Biochemist: The target is plastocyanin from Gammaproteobacteria: MIRMSPTLLCGMLLVLATGVRAGGEPVEITIRDYAFQPAAITVPAGTTVRWVNREKRQYHSVWFEALGEPEPDYIFPEESYERSFDSPGEFPYRCGPHPEMRGMVTVSE

The starting binder is a nanobody, numbered sequentially along its chain: EVQLVESGGGLVQAGGSLRLSCVASGITISSHVIAWYRQPPGNERDWVATIVGSRTYYADSVKGRFTVSRDNAKNTLYLQMNSLEPEDTATYYCWDFNRGIWGQGTLVTVSS

A model of the two together, with the target as the first chain:
Amino acid sequence: MIRMSPTLLCGMLLVLATGVRAGGEPVEITIRDYAFQPAAITVPAGTTVRWVNREKRQYHSVWFEALGEPEPDYIFPEESYERSFDSPGEFPYRCGPHPEMRGMVTVSE
Amino acid sequence: EVQLVESGGGLVQAGGSLRLSCVASGITISSHVIAWYRQPPGNERDWVATIVGSRTYYADSVKGRFTVSRDNAKNTLYLQMNSLEPEDTATYYCWDFNRGIWGQGTLVTVSS
Repeated sequence: MIRMSPTLLCGMLLVLATGVRAGGEPVEITIRDYAFQPAAITVPAGTTVRWVNREKRQYHSVWFEALGEPEPDYIFPEESYERSFDSPGEFPYRCGPHPEMRGMVTVSE
Repeated sequence: EVQLVESGGGLVQAGGSLRLSCVASGITISSHVIAWYRQPPGNERDWVATIVGSRTYYADSVKGRFTVSRDNAKNTLYLQMNSLEPEDTATYYCWDFNRGIWGQGTLVTVSS
């Protein structure tokens, strides 16, 4: 009797929501004050990570240089960059313009 | 205390070879992401090579000439440099991504 009562219909009750919340929404990293916040995260395989530039004036980038990837486009204030991580492993990155800005995404099984 | 100590640099003719070592202490090298960088005279540090787990990555400028490897029993990272060119002249550094630590560097000079 799930089709008519909002209680049951939507709510089957969050059963879907728990699964979706765990795997569906991007994990956010804030770029601010010349830092990735948090600088290190661990996420399950299949996670999408979103970097959001919350500086007022400074552009940055998310460059997986040490994995042999080319420097990506800059992320200007209020812009974001997303990347999905489908395979387990460690993914070190840095900002292109600011070599001291570093981060790590660790992807678990 | 974590330390990275590079060695094996020196003067070598173009076309020659060198093997650099990076000895780690205070960490287990196989559980960290560690890379080779180099700083040419008067320039910024450039990425050279990385080993992550069993995977290796190289800058385009060194691909086919340089090989990164690891000896876990000696807690040591290596950089085998073959077919050296004058443009490879630099101070070579290890970098530990997990700790944010550089080694002290070892100078490589490649003469024409």

Where does it sit?

Structural biologist: Every structure and outcome here comes from prediction, not experiment. The site spans the target's E65–G68 loop and strand segments G89–R94 and R102–M104. The binder's framework W47 and CDR2 residues T50 and Y57 meet the loop, while V33 in CDR1 and W95 and F97 in CDR3 reach the strands. The best design at any point is the template for the next variant.

Biochemist: With V33I and Y57W, would the binder hold the target more firmly?

Structural biologist: No, far less firmly by prediction. In the template, V33 packs against target E90, P92 and M104, and Y57 against L67. The variant has no reliable pose. Both side chains grow, so crowding is plausible, but neither can be singled out.

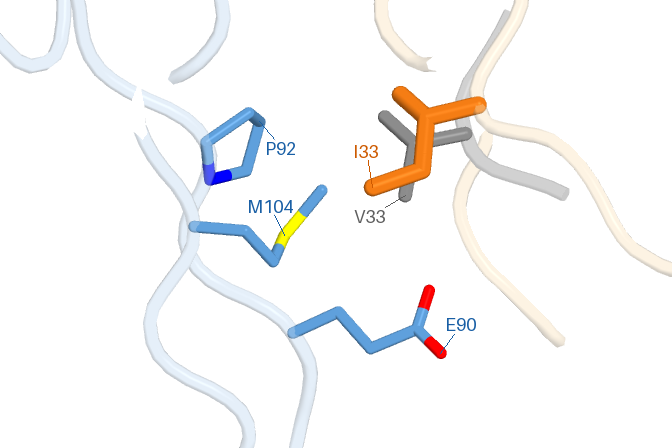
V33I near target E90, P92 and M104, with the old side chain gray, the new orange and target residues blue. The close-ups each come from a single predicted structure, whose polar contacts are dashed; a bond that most other predictions lack is treated as absent in the text.

Biochemist: Is the T50P and Y57F variant predicted to bind more tightly or more loosely?

Structural biologist: Much more loosely, with no dependable placement. Binder T50 rests on target A66 and hydrogen-bonds to its backbone. Proline cannot donate that bond, and phenylalanine removes the hydroxyl at 57, so either change could matter.

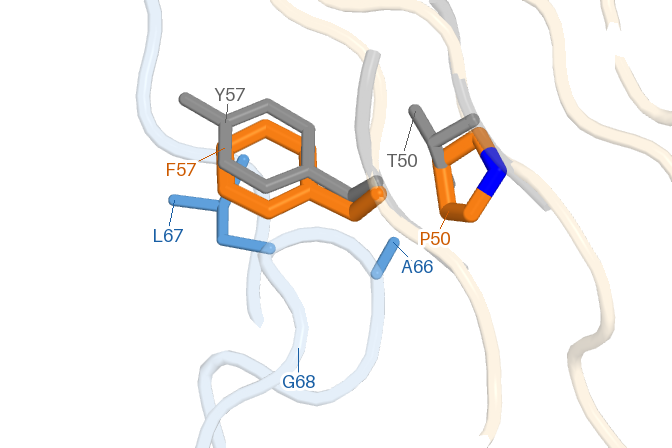
T50P and Y57F, overlaid on the template's pose, near target A66, L67 and G68.

Biochemist: Do T50G and G100S undermine what the template does well?

Structural biologist: Yes, severely, and the prediction settles on no clear pose. Glycine removes the side chain that meets target A66. In CDR3, G100 only grazes target R102, and the serine's share of the loss is unknown.

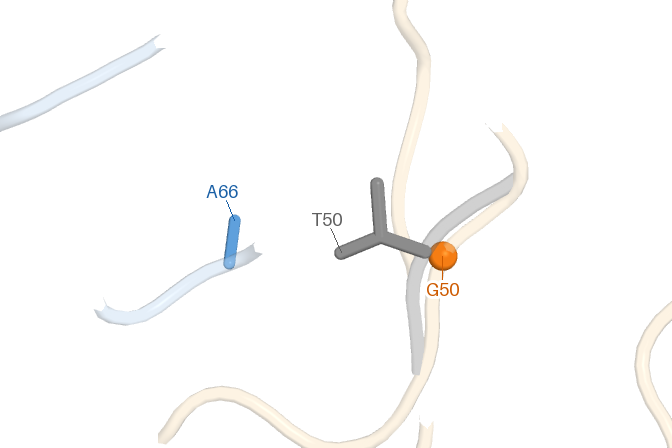
T50G, overlaid on the template's pose, beside target A66.

Biochemist: Would T50I alone give a firmer hold?

Structural biologist: No, a far weaker predicted one, again without a trustworthy pose. Isoleucine keeps threonine's branching but is larger and lacks the hydroxyl. I infer that the spot beside target A66 suits a small hydrogen-bond donor.

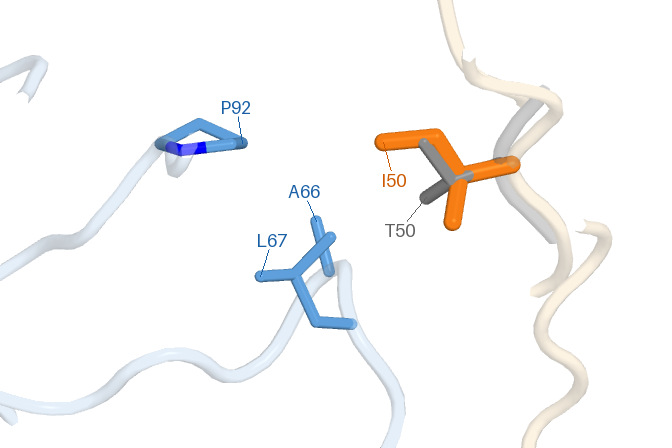
T50I, overlaid on the template's pose, near target A66, L67 and P92.

Biochemist: Tighter or looser with Y57W and F97L?

Structural biologist: Far looser in the model, which finds no convincing arrangement. Binder F97 lies against target A66 and P92, and its backbone bonds to R102. Leucine offers less flat surface there, though the bulkier ring beside target L67 could also be responsible.

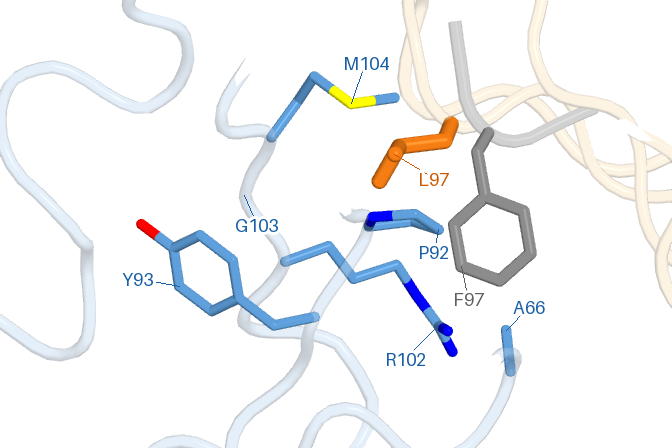
F97L near target A66, P92, Y93 and R102.

Biochemist: Do R55D and F97W undermine the template?

Structural biologist: No, they improve predicted binding, and this becomes the template. W97 keeps target A66 and P92 and adds packing against Y93 and R102, although the backbone bond goes. In CDR2, R55 only brushed target G89 and E90, and D55 makes no lasting contact. The broader ring is an appealing explanation, but the changes come together.

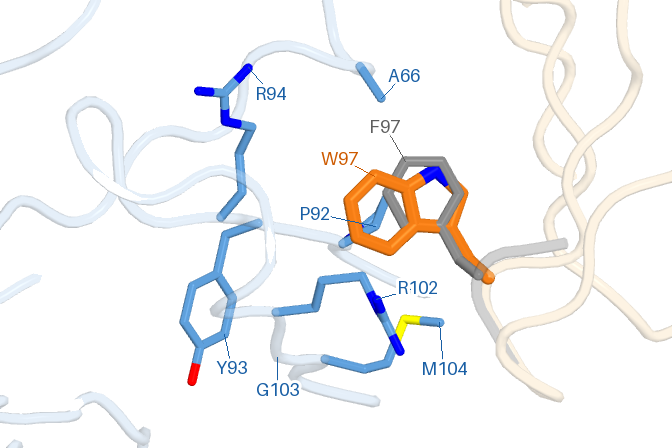
F97W among target A66, P92, Y93 and R102.

Biochemist: Would S31H, in CDR1, make the hold firmer?

Structural biologist: No, the predicted hold is weaker. Serine skims target E90, and histidine finds no steady partner. The binder shifts: V33 loses target E90 and M104, W47 trades E65 for L67, V52 gains P92, and D55 bonds to the E90 backbone. Histidine's own contacts don't explain the move.

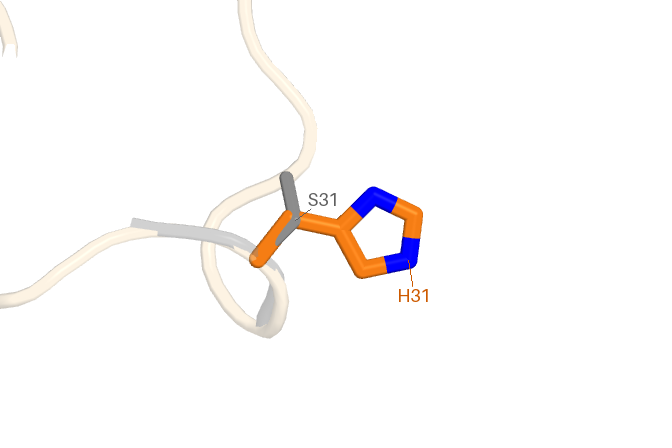
S31H, with the template overlaid on the new pose and no target residue close enough to draw.

Biochemist: Does Y57R bind more tightly or more loosely?

Structural biologist: Far more loosely, by prediction, and no pose is credible. A flexible, charged side chain probably replaces tyrosine's ring poorly against the target's hydrophobic L67.

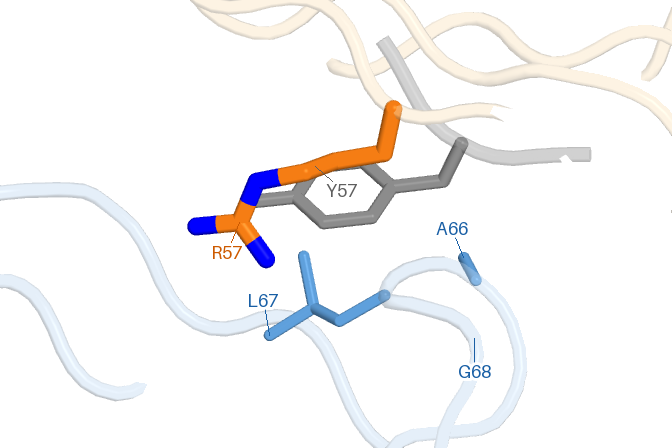
Y57R near target A66, L67 and G68.

Biochemist: Do S31V and G100N set the template back?

Structural biologist: Yes, predicted binding falls. The faint contacts with target E90 and R102 vanish, and neither new side chain engages steadily. Binder W97 regains its backbone bond to target R102, but V33 loses E90 and M104.

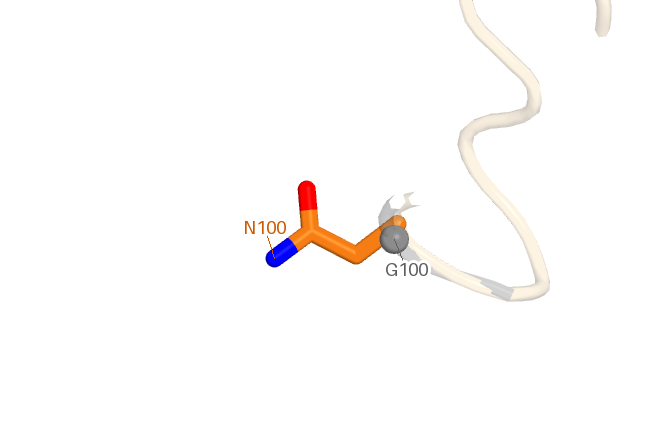
G100N, with the template overlaid on the new pose and no target residue close enough to draw.

Biochemist: Would Y57M grip more firmly?

Structural biologist: No, less firmly in the prediction. Methionine still meets target L67, but the binder moves. Its W47 swaps target E65 for L67, V52 gains P92, W95 gains E65, and V33 loses E90 and M104. Hydrophobic contact alone apparently cannot replace tyrosine.

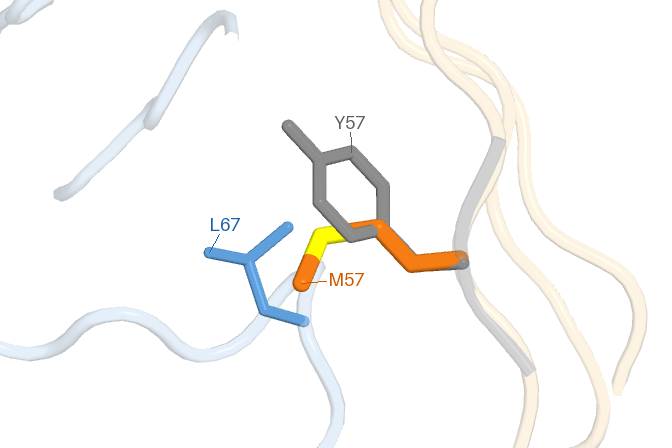
Y57M beside target L67, with the template overlaid on the new pose.

Biochemist: Tighter or looser with V52K and G100E?

Structural biologist: Much looser, says the model, with no reliable pose. In CDR2, V52 lightly touches target L67 and E90. Lysine might pair with target E90, and glutamate with R102, but nearby opposite charges guarantee nothing, and burying a charge is costly.

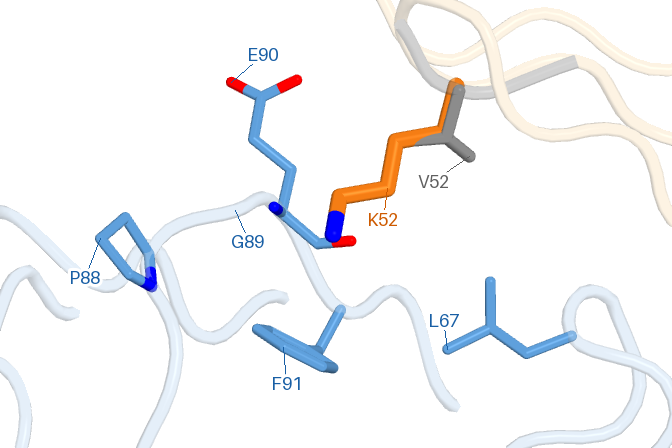
V52K, overlaid on the template's pose, near target L67, G89 and E90.

Biochemist: Do T50N and W97L undercut the template?

Structural biologist: Yes, badly, leaving no dependable predicted complex. Asparagine can donate a hydrogen bond but may not reach the target's A66 backbone as threonine does. Leucine gives up the ring spanning target A66, P92, Y93 and R102. Either could account for it.

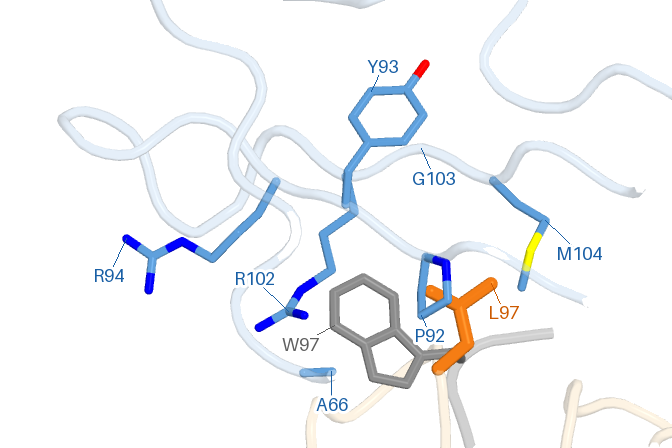
W97L near target A66, P92, Y93 and R102.

Biochemist: Would Y57L hold on more firmly?

Structural biologist: No, far less firmly as computed, although leucine still touches target L67. The pose shifts: binder W47 exchanges target E65 for L67, W95 gains E65 and A66, and V33 loses E90 and M104. These contacts don't explain why it fares so much worse than methionine.

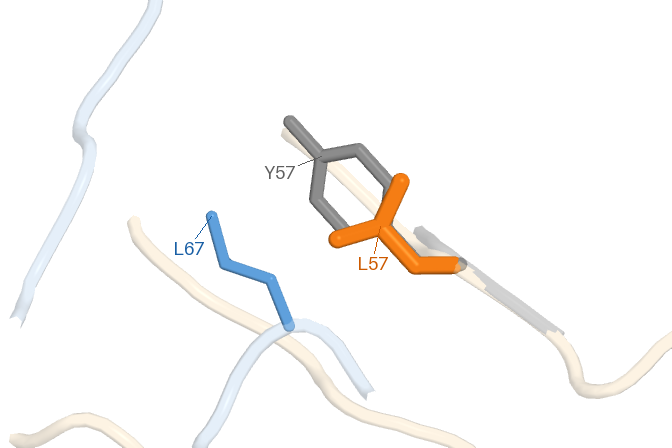
Y57L beside target L67, with the template overlaid on the new pose.

Biochemist: Tighter or looser with H32Q in CDR1 and N98R in CDR3?

Structural biologist: Neither; predicted binding is about the same, so the template stays. Position 32 has no steady contact either way. N98 grazes target E90 and M104, whereas R98 forms a salt bridge with E90. Binder W97 gains hydrogen bonds to target R102 and G103 but stops packing against R102. An exposed salt bridge may barely repay the water it displaces.

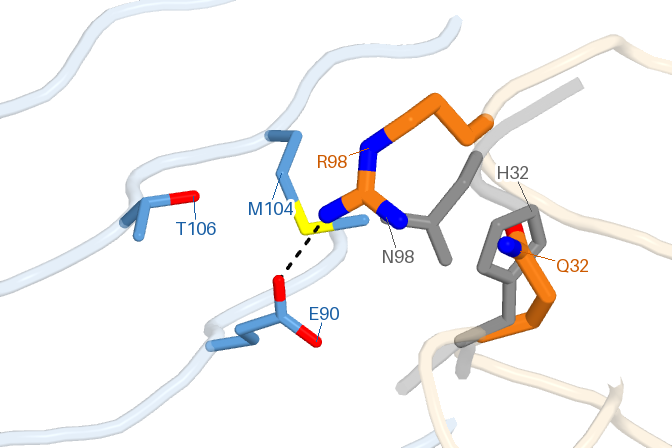
H32Q and N98R, with target E90, M104 and T106.

Biochemist: Does Y57F on its own undermine the template?

Structural biologist: Yes, it weakens predicted binding. The ring still lies against target L67, and only the hydroxyl is missing. That group seems to matter, though the template shows no steady hydrogen bond from it.

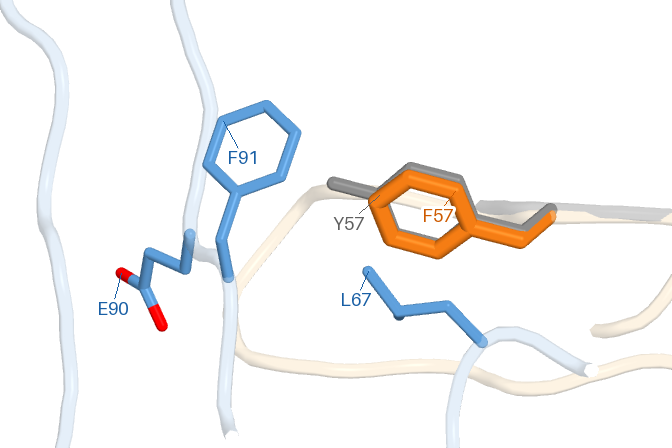
Y57F near target L67, E90 and F91, with the template overlaid on the new pose.

Biochemist: Would Y57A with G100K bind more firmly?

Structural biologist: No, far less firmly by prediction, with no clear placement. Alanine removes the ring covering target L67, and lysine puts a positive charge near target R102. Both are plausible costs.

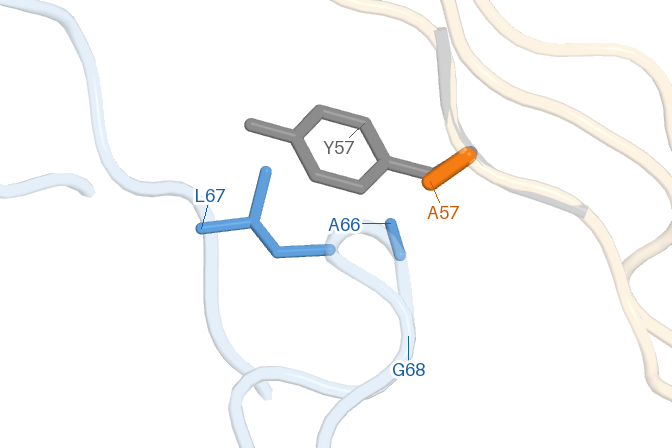
Y57A, overlaid on the template's pose, near target A66, L67 and G68.

Biochemist: Is G100Y tighter or looser?

Structural biologist: Tighter in the prediction, and it becomes the template. Where glycine only grazed target R102, tyrosine hydrogen-bonds to E65 and R94 and packs against R94. Its long ring and hydroxyl, which can both donate and accept, seem suited to that charged pair. The binder also shifts: W47 trades target E65 for L67, V33 loses E90 and M104, and D55 reaches G89 and the E90 backbone.

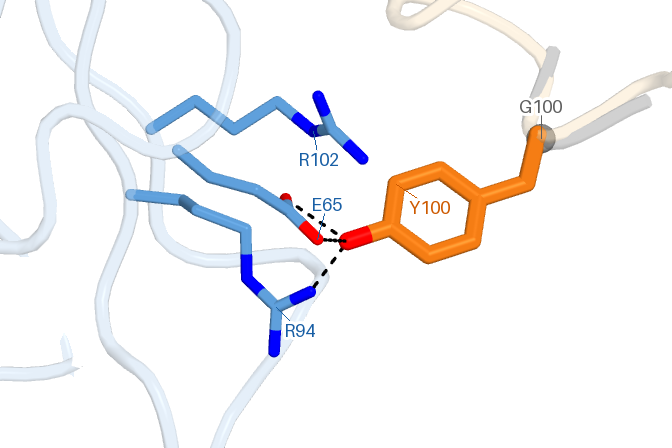
G100Y near target E65, R94 and R102, with the previous template overlaid on the new pose.

Biochemist: Do S54T and D55V, both in CDR2, undermine that?

Structural biologist: No, they build on it in the prediction, and both are kept. Position 54 has no steady contact before or after. D55 bonded to the target's E90 backbone but sat near its negative side chain; V55 packs against G89 and E90 instead. Binder Y100 loses its packing on target R94. Relieved repulsion may explain the gain, though valine is never tested alone.

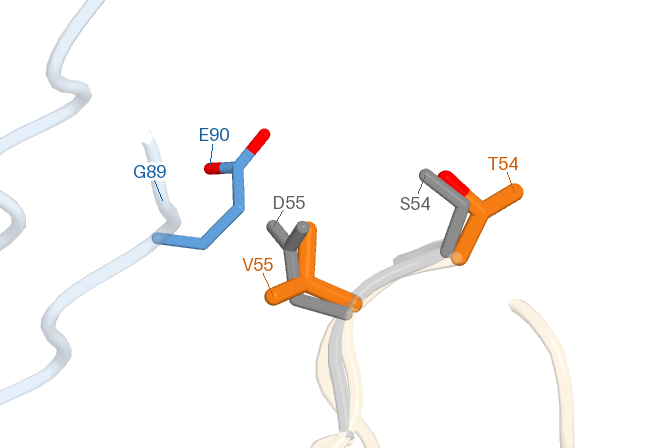
S54T and D55V, with target G89 and E90.

Biochemist: Which design comes out best overall?

Structural biologist: That last variant, carrying S54T, R55V, F97W and G100Y relative to the start. Its predicted binding is far better, and its interface is modelled with confidence: EVQLVESGGGLVQAGGSLRLSCVASGITISSHVIAWYRQPPGNERDWVATIVGTVTYYADSVKGRFTVSRDNAKNTLYLQMNSLEPEDTATYYCWDWNRYIWGQGTLVTVSS

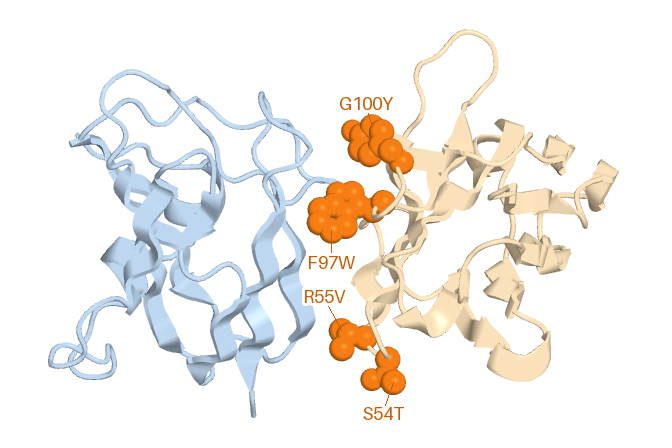
The final complex, with the target pale blue, the binder pale orange and side chains differing from the start as orange spheres.

Biochemist: So what does this target want from a binder?

Structural biologist: The predictions favor aromatic side chains that combine packing with hydrogen bonding. In the final model, binder W97 spans target A66, P92, Y93, R94 and R102 and bonds to E65, while Y100 bonds to E65 and R94. Binder Y57 covers target L67 and now bonds to the E90 backbone, a possible clue to its hydroxyl's value.

They also favor keeping the small, polar T50 against the target's A66 backbone. Binder valines 33, 52 and 55 supply compact packing along target G89, E90 and P92, and W47 and W95 cover the loop.

Avoid replacing T50 or Y57, since every variant that does so has weaker predicted binding. Leucine at 97 and changes at 31 look unfavorable too, though mostly tested in pairs. An acid at 55, beside target E90, is probably best avoided, and adding a salt bridge to E90 brings no clear predicted gain.